# Reading a nanobody interface on ENPP4, side chain by side chain

Human ENPP4 is a cell-surface enzyme of the ectonucleotide pyrophosphatase/phosphodiesterase family. The site studied here combined a helical surface, rich in charged residues, with a neighboring patch of aromatic side chains and polar loops.

Target sequence: LPPKLLLVSFDGFRADYLKNYEFPHLQNFIKEGVLVEHVKNVFITKTFPNHYSIVTGLYEESHGIVANSMYDAVTKKHFSDSNDKDPFWWNEAVPIWVTNQLQENRSSAAAMWPGTDVPIHDTISSYFMNYNSSVSFEERLNNITMWLNNSNPPVTFATLYWEEPDASGHKYGPEDKENMSRVLKKIDDLIGDLVQRLKMLGLWENLNVIITSDHGMTQCSQDRLINLDSCIDHSYYTLIDLSPVAAILPKINRTEVYNKLKNCSPHMNVYLKEDIPNRFYYQHNDRIQPIILVADEGWTIVLNESSQKLGDHGYDNSLPSMHPFLAAHGPAFHKGYKHSTINIVDIYPMMCHILGLKPHPNNGTFGHTKCLLVDQWCI

Starting nanobody: EVQLVESGGGLVQPGGSLRLSCAASGFTFDDYAMSWVRQAPGKGLEWVADIWQSGSDFYYVDSVKGRFTISRDNAKKSLYLQMNSLRAEDTAVYYCARESHSYGKGFSLDHRGQGTLVTVSS

This is the structural model for those sequences.
Amino acid sequence: LPPKLLLVSFDGFRADYLKNYEFPHLQNFIKEGVLVEHVKNVFITKTFPNHYSIVTGLYEESHGIVANSMYDAVTKKHFSDSNDKDPFWWNEAVPIWVTNQLQENRSSAAAMWPGTDVPIHDTISSYFMNYNSSVSFEERLNNITMWLNNSNPPVTFATLYWEEPDASGHKYGPEDKENMSRVLKKIDDLIGDLVQRLKMLGLWENLNVIITSDHGMTQCSQDRLINLDSCIDHSYYTLIDLSPVAAILPKINRTEVYNKLKNCSPHMNVYLKEDIPNRFYYQHNDRIQPIILVADEGWTIVLNESSQKLGDHGYDNSLPSMHPFLAAHGPAFHKGYKHSTINIVDIYPMMCHILGLKPHPNNGTFGHTKCLLVDQWCI
Amino acid sequence: EVQLVESGGGLVQPGGSLRLSCAASGFTFDDYAMSWVRQAPGKGLEWVADIWQSGSDFYYVDSVKGRFTISRDNAKKSLYLQMNSLRAEDTAVYYCARESHSYGKGFSLDHRGQGTLVTVSS
Repeated sequence: LPPKLLLVSFDGFRADYLKNYEFPHLQNFIKEGVLVEHVKNVFITKTFPNHYSIVTGLYEESHGIVANSMYDAVTKKHFSDSNDKDPFWWNEAVPIWVTNQLQENRSSAAAMWPGTDVPIHDTISSYFMNYNSSVSFEERLNNITMWLNNSNPPVTFATLYWEEPDASGHKYGPEDKENMSRVLKKIDDLIGDLVQRLKMLGLWENLNVIITSDHGMTQCSQDRLINLDSCIDHSYYTLIDLSPVAAILPKINRTEVYNKLKNCSPHMNVYLKEDIPNRFYYQHNDRIQPIILVADEGWTIVLNESSQKLGDHGYDNSLPSMHPFLAAHGPAFHKGYKHSTINIVDIYPMMCHILGLKPHPNNGTFGHTKCLLVDQWCI
Repeated sequence: EVQLVESGGGLVQPGGSLRLSCAASGFTFDDYAMSWVRQAPGKGLEWVADIWQSGSDFYYVDSVKGRFTISRDNAKKSLYLQMNSLRAEDTAVYYCARESHSYGKGFSLDHRGQGTLVTVSS
């Protein structure tokens, strides 16, 4: 039988939620499989960039999805909800579902994973759902399992995306133990439903399943605001993205804008594009604006009219609060093995190995994940 | 066009009760989680409570737990906030808001009503 892989993302699932909350179903999944306790994601630690990094193995500067809000000065295009289906934004890389379904006798399926409802290099996932956040997890799971079970050519790679716990983390804050405990219990029940459904359909024994996330969440506060309007007049720049990484397109001399911003707050770093730290791998793409502002953890950049999220993400990718986890189960994976850390870009070459695909050039290191796999000698 | 119309505000003494209502139109109400948010004089917006699509999951900010009850009636396209044991610090304009979730934009309140004023004063 051809190898099959289901990749599942629960958005905003911070790695240490596993230690601080109870997950009987996820813990059973891990006990029978593998756990990576921390996944170091890419900067900026936002949803679109990190989901695309998982499926391309590339840093954001290389795959071109550099933020959740972007601007391209050559084409005058803005990346927004209404424009996120434009292939222009996605075509700087080849995601794994495209490579997979171009193989003889293979197809790909997707339930809401970012980019899967877009034709990328003139290729859209063989089976997909248009994004709609009101569609239940059960309906997403029903479609995915139907496609895995009944498609010709067979679906060998499938993705499934769920918006929680990210949405609740923003609303309630990750430090709200009562509210987050209730939300996380519901997510564990969904994982239990997933496993039970795969068992009932006879898929469980021969399907590799990865459960992961794109980033974590940190606590915000009204006491930790950076008011951009107090430092610079709106007329001097175009704001492409605001918080916690602001993307600033100067309307006047760039150095003049930089000088107005550099002493705005001790809780914010201001970078000219060429001065962005090399460890971010976040410089070499025209969609990265000439000035970026990076808030300290838990600080929020606001304009004069403030709105208060109680949790946020997008901060420095070295912060443990920004890191998700990865768990996996299936014939390719060891049973009962724990690993401390991988990079999020390492997931792509591992998935290509499992599926027997030749990876495109990427930033991942297969050696970082080979100890998770039964067919690899772990040194 | 999405419309949210709040009612039920007024003047009440500390320890009193009020029931806020929000009539929704112009969208499929059952498909959206709904929030109450408030704005005290000279302050920013504060999230108070939300209730998910079916009405069986609901959440509160700590300052109102045990005193406020959020509910919805999907057949009537209506959202409610029962406010008991009111305190002076509950004085605010209360807004009914529709939640919007997008994996590219995260959580937001994409529509909000005109608000209804609640004043808690002796």

The nanobody's CDR2 loop and nearby framework lay against the target from Lys171 to Lys186, while CDR3 reached toward target Phe48, Asn68 and Tyr131. Numbering runs sequentially along each chain and follows no antibody scheme. All structures and binding effects described here were computed, not measured.

## 1. Phenylalanine 58 to tryptophan

In the binder's CDR2, Phe58 hydrogen-bonded to target Arg182 through its backbone. Replacing it with tryptophan had an essentially neutral predicted effect, and the starting design stayed. Trp58 made the same bond, which suggested that a larger ring had little to add.

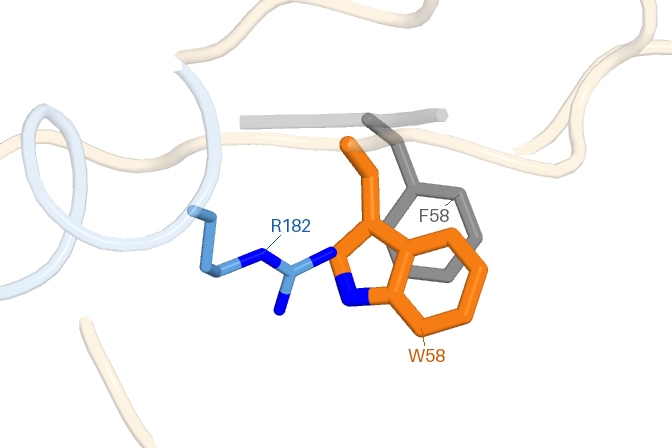
Phenylalanine 58 to tryptophan beside target Arg182, with the old side chain gray, the new one orange and the target blue. Throughout, dashed lines are the polar contacts of just the one model drawn; the discussion ignores those that don't recur across predictions.

## 2. Tyrosine 59 to leucine

The binder's neighboring Tyr59 rested against target Tyr172, Asn179, Arg182 and Val183. With leucine there, the predicted effect was strongly negative, and the variant was dropped. No reliable binding arrangement emerged, so its contacts could not be read. Plausibly, a short, branched side chain could not cover the surface as the flat ring had.

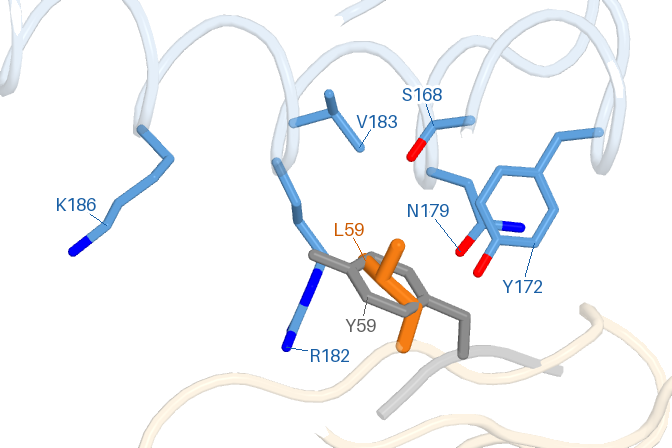
Tyrosine 59 to leucine among target Tyr172, Asn179, Arg182 and Val183.

## 3. Phenylalanine 58 to aspartate

This variant put a small acid in place of binder Phe58, whose contact was the backbone bond to target Arg182. The predicted effect was positive, making this the best design so far.

The contact was unchanged and did not itself explain the gain. A negative charge near arginine was a likely advantage, and other models carrying Asp58 did show a salt bridge to Arg182.

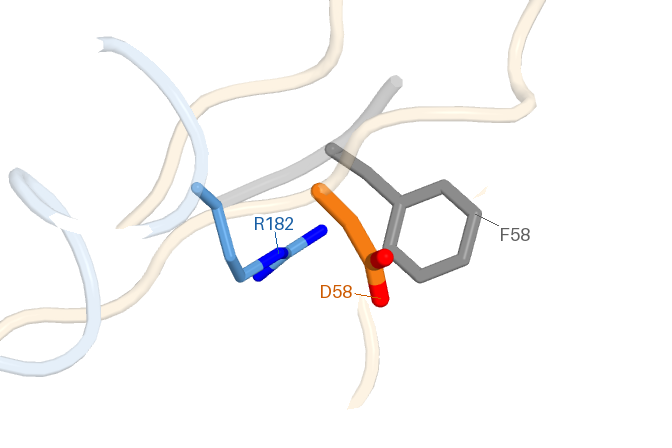
Phenylalanine 58 to aspartate beside target Arg182.

## 4. Glutamate 99 to tyrosine

Glu99, in the binder's CDR3, formed a salt bridge with target Lys171. Tyrosine had a strongly negative predicted effect and was not kept. The nanobody could no longer be placed on the target with confidence. Removing the lysine's charge partner while adding a bulky ring was a likely cause.

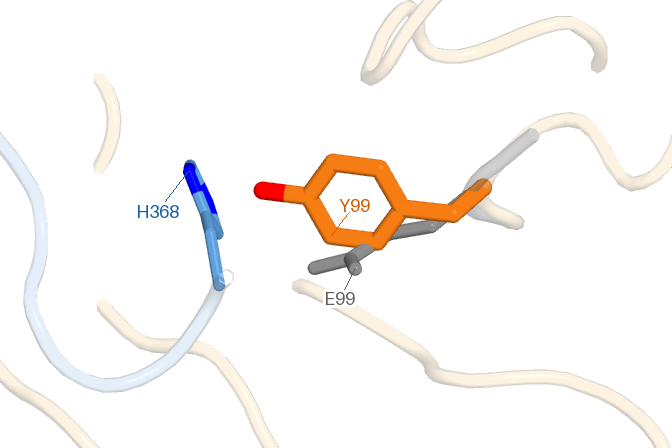
Glutamate 99 to tyrosine, with the old binder laid onto the new pose and target His368 drawn.

## 5. Glycine 104 to glutamine

Having no side chain, Gly104 in CDR3 offered only a backbone hydrogen bond to target Asn68. The predicted effect of glutamine was positive, and this variant became the best design so far.

Gln104 kept that bond, settled against target Phe48, Asn68, Ser80 and Asp81, and hydrogen-bonded to the backbones of Asn68 and Asp81. It appeared to fill vacant space with an amide suited to the surrounding main chain.

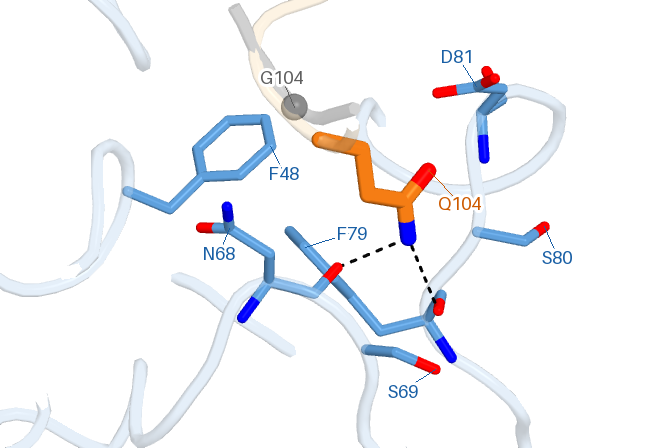
Glycine 104 to glutamine among target Phe48, Asn68, Ser80 and Asp81.

## 6. Tryptophan 52 to threonine

Trp52 in CDR2 hydrogen-bonded to target Tyr172 and leaned on Val183 and Lys186. Exchanging it for threonine gave a negative predicted effect, so tryptophan stayed. Thr52 only grazed Lys186 and lost the other contacts, probably because it was too short to span the gap.

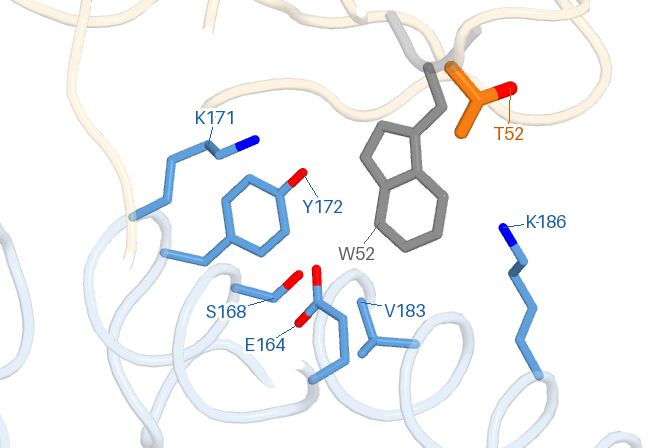
Tryptophan 52 to threonine near target Tyr172, Val183 and Lys186.

## 7. Glutamine 104 to tyrosine

Binder Gln104 lay against target Phe48 and Ser80 and bonded to the backbones of Asn68 and Asp81. For tyrosine, the predicted effect was negative, and glutamine was retained.

Tyr104 gained a hydrogen bond to target Asp84 but lost the packing against Asn68 and the bond to that residue's backbone. Elsewhere, binder Asp58 lost its salt bridge to target Arg182. A flexible amide seemed to fit these loops better than a rigid ring.

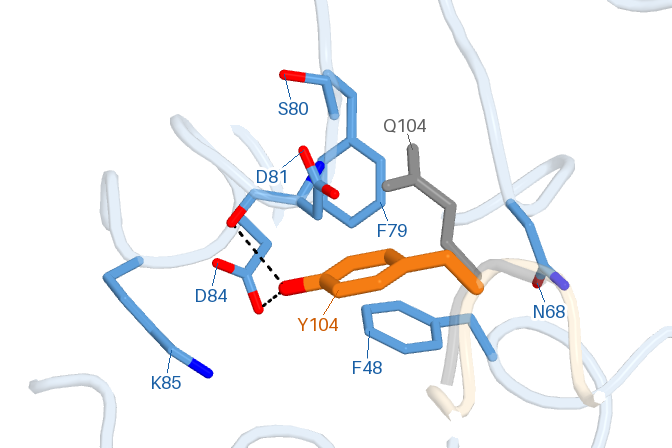
Glutamine 104 to tyrosine among target Phe48, Asn68, Asp81 and Asp84.

## 8. Histidine 101 to tyrosine and serine 102 to asparagine

These CDR3 replacements came together. His101 had touched target Glu163 and Ala167 and made a backbone hydrogen bond to Ser133, while binder Ser102 had bonded to target Asp81. Their joint predicted effect was positive, and both entered the best design so far.

Tyr101 kept the packing and hydrogen-bonded to target Asp166, though the Ser133 bond was absent from this model. Asn102 gave up Asp81 and merely brushed target Tyr131. Nearby, binder Tyr103 gained a bond to target Lys85. Neither replacement was tried alone, so neither could take the credit.

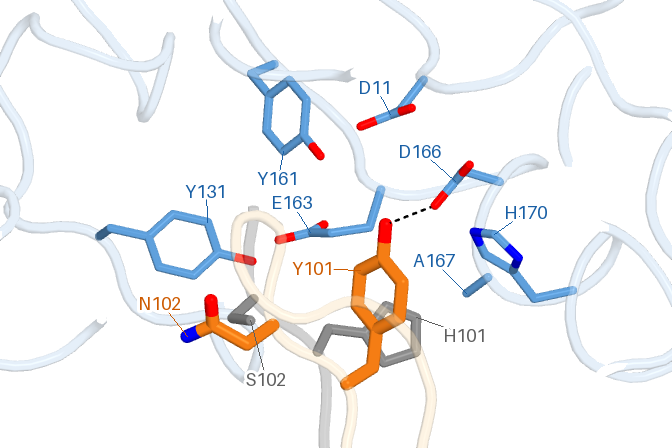
Histidine 101 to tyrosine and serine 102 to asparagine near target Tyr131, Glu163, Asp166 and Ala167.

## 9. Leucine 109 to glutamine

Farther along CDR3, Leu109 rested on target Gln308. Glutamine was about neutral in its predicted effect and was not carried forward. A hydrogen bond to Gln308 took the place of the packing, apparently an even trade.

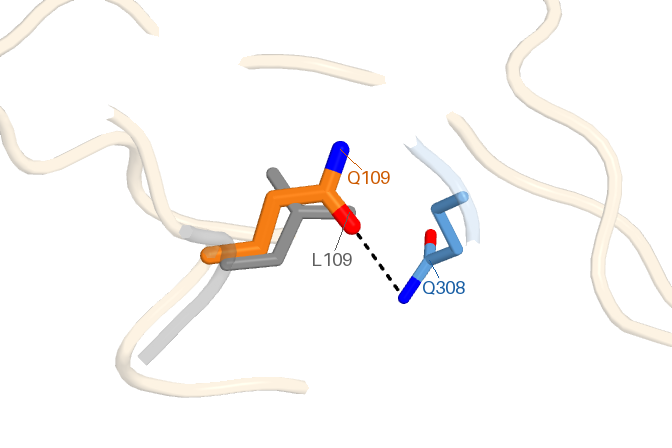
Leucine 109 to glutamine beside target Gln308.

## 10. Tyrosine 59 to tryptophan

Here a larger aromatic replaced binder Tyr59, which contacted target Tyr172, Asn179, Arg182 and Val183. The predicted effect was strongly negative, and tyrosine remained.

Trp59 found a hydrogen bond to target Asp176 but lost touch with Arg182 and Val183. Its binder neighbors also let go, Asp58 of target Arg182 and Tyr60 of target Asn179. Taken with the leucine result, this suggested a need for tyrosine's particular size and shape.

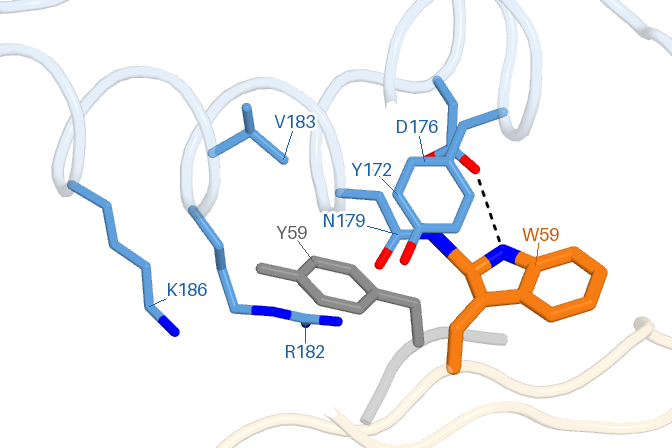
Tyrosine 59 to tryptophan among target Tyr172, Asp176, Asn179, Arg182 and Val183.

## 11. Leucine 109 to tryptophan

Binder Leu109, lying against target Gln308, was replaced with tryptophan. A positive predicted effect made this the best design so far.

Trp109 touched the same partner, and binder Tyr103 regained a backbone bond to target Tyr131. The broad indole ring may have covered Gln308 more fully than either leucine or glutamine could.

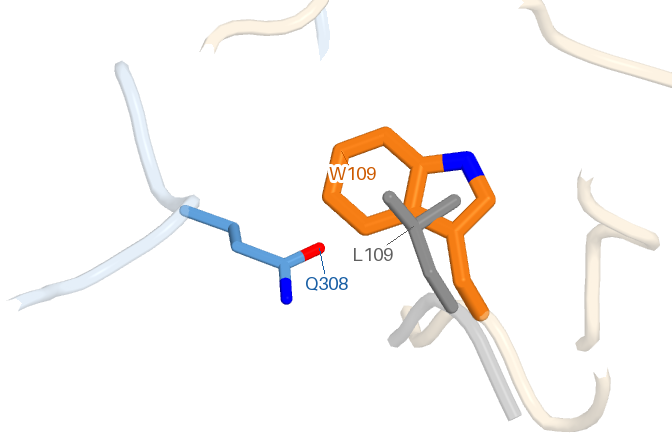
Leucine 109 to tryptophan beside target Gln308.

## 12. Tyrosine 101 to methionine

In the best design so far, binder Tyr101 contacted target Glu163 and Ala167, bonded to Asp166 and held Ser133 through its backbone. Methionine left the prediction roughly unchanged, so tyrosine stayed. Met101 preserved everything but the Asp166 bond, implying that neither that bond nor the ring was essential.

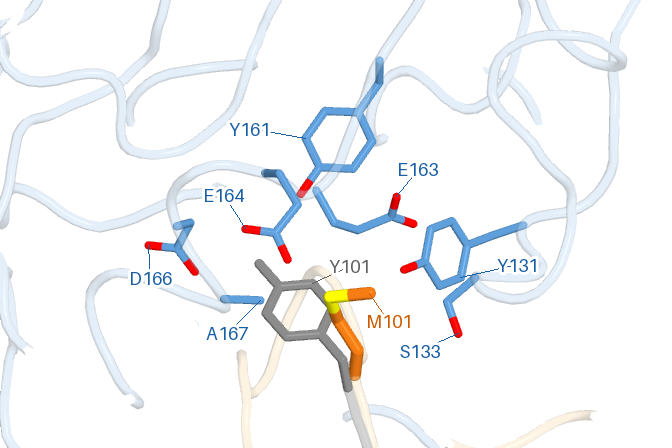
Tyrosine 101 to methionine near target Ser133, Glu163, Asp166 and Ala167.

## 13. Tyrosine 103 to serine

Tyr103 in CDR3 nestled among target Phe48, Pro114, Tyr131 and Tyr161, with a hydrogen bond to Lys85 and a backbone bond to Tyr131. The predicted effect of serine was slightly negative, and it was not adopted.

Ser103 still reached Tyr131 and Tyr161 but lost the rest. New contacts from binder Asn102 to target Ser82 and Tyr131 may have softened the loss of the ring.

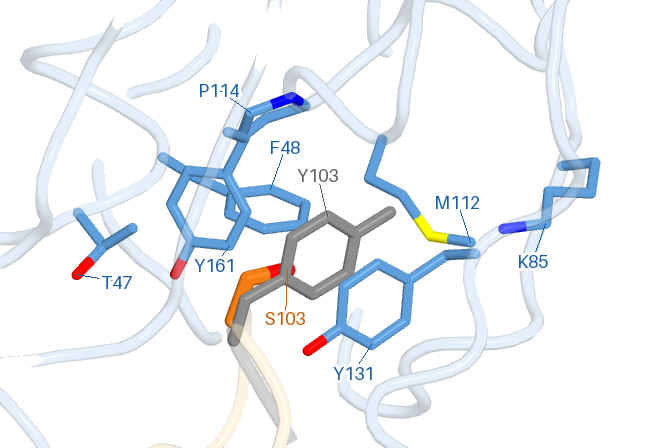
Tyrosine 103 to serine among target Phe48, Lys85, Pro114, Tyr131 and Tyr161.

## 14. Glutamate 99 to tryptophan

Tryptophan took the place of binder Glu99, a salt-bridge partner of target Lys171. The predicted effect was strongly negative, so glutamate was kept.

Trp99 pressed against target Ala167 and Lys171 without pairing the charge, and binder Trp52 lost its bond to target Tyr172. As with tyrosine, aromatic bulk seemed a poor substitute for the acid, although these variants could not separate charge from size.

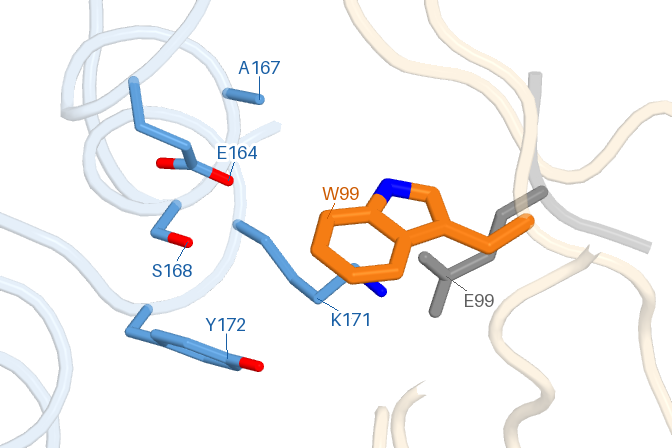
Glutamate 99 to tryptophan near target Ala167, Lys171 and Tyr172.

## What the predictions favored on ENPP4

The best design overall was variant 11, carrying Asp58, Tyr101, Asn102, Gln104 and Trp109. Relative to the start, their combined predicted effect was strongly positive, and the interface was modelled with confidence.

Final nanobody: EVQLVESGGGLVQPGGSLRLSCAASGFTFDDYAMSWVRQAPGKGLEWVADIWQSGSDDYYVDSVKGRFTISRDNAKKSLYLQMNSLRAEDTAVYYCARESYNYQKGFSWDHRGQGTLVTVSS

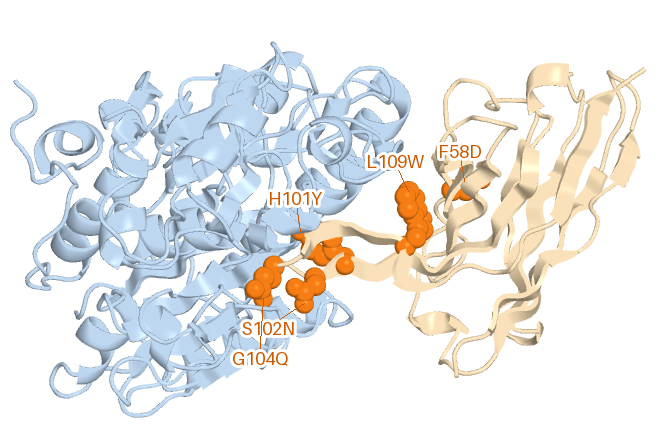
The whole final complex, with the target pale blue, the binder pale orange and side chains that differ from the start as orange spheres.

On the helical surface, the predictions most firmly favored binder Glu99 opposite target Lys171 and binder Tyr59 against target Tyr172, Asn179, Arg182 and Val183. They also preferred tryptophan's reach at binder position 52 and a small acid at 58. Binder Asp50 engaged target Lys171 and Tyr172 too, but was never varied.

Elsewhere in CDR3, they favored glutamine at 104 to meet the target's loop backbones and a broad ring at 109 against target Gln308. Tyr101 and Asn102 were favored as a pair, with methionine serving about equally at 101, and tyrosine held a slight edge over serine at 103.

The replacements to avoid, by these predictions, were above all aromatics at binder position 99 and leucine or tryptophan at 59, followed by a short side chain at 52 and tyrosine in place of glutamine at 104.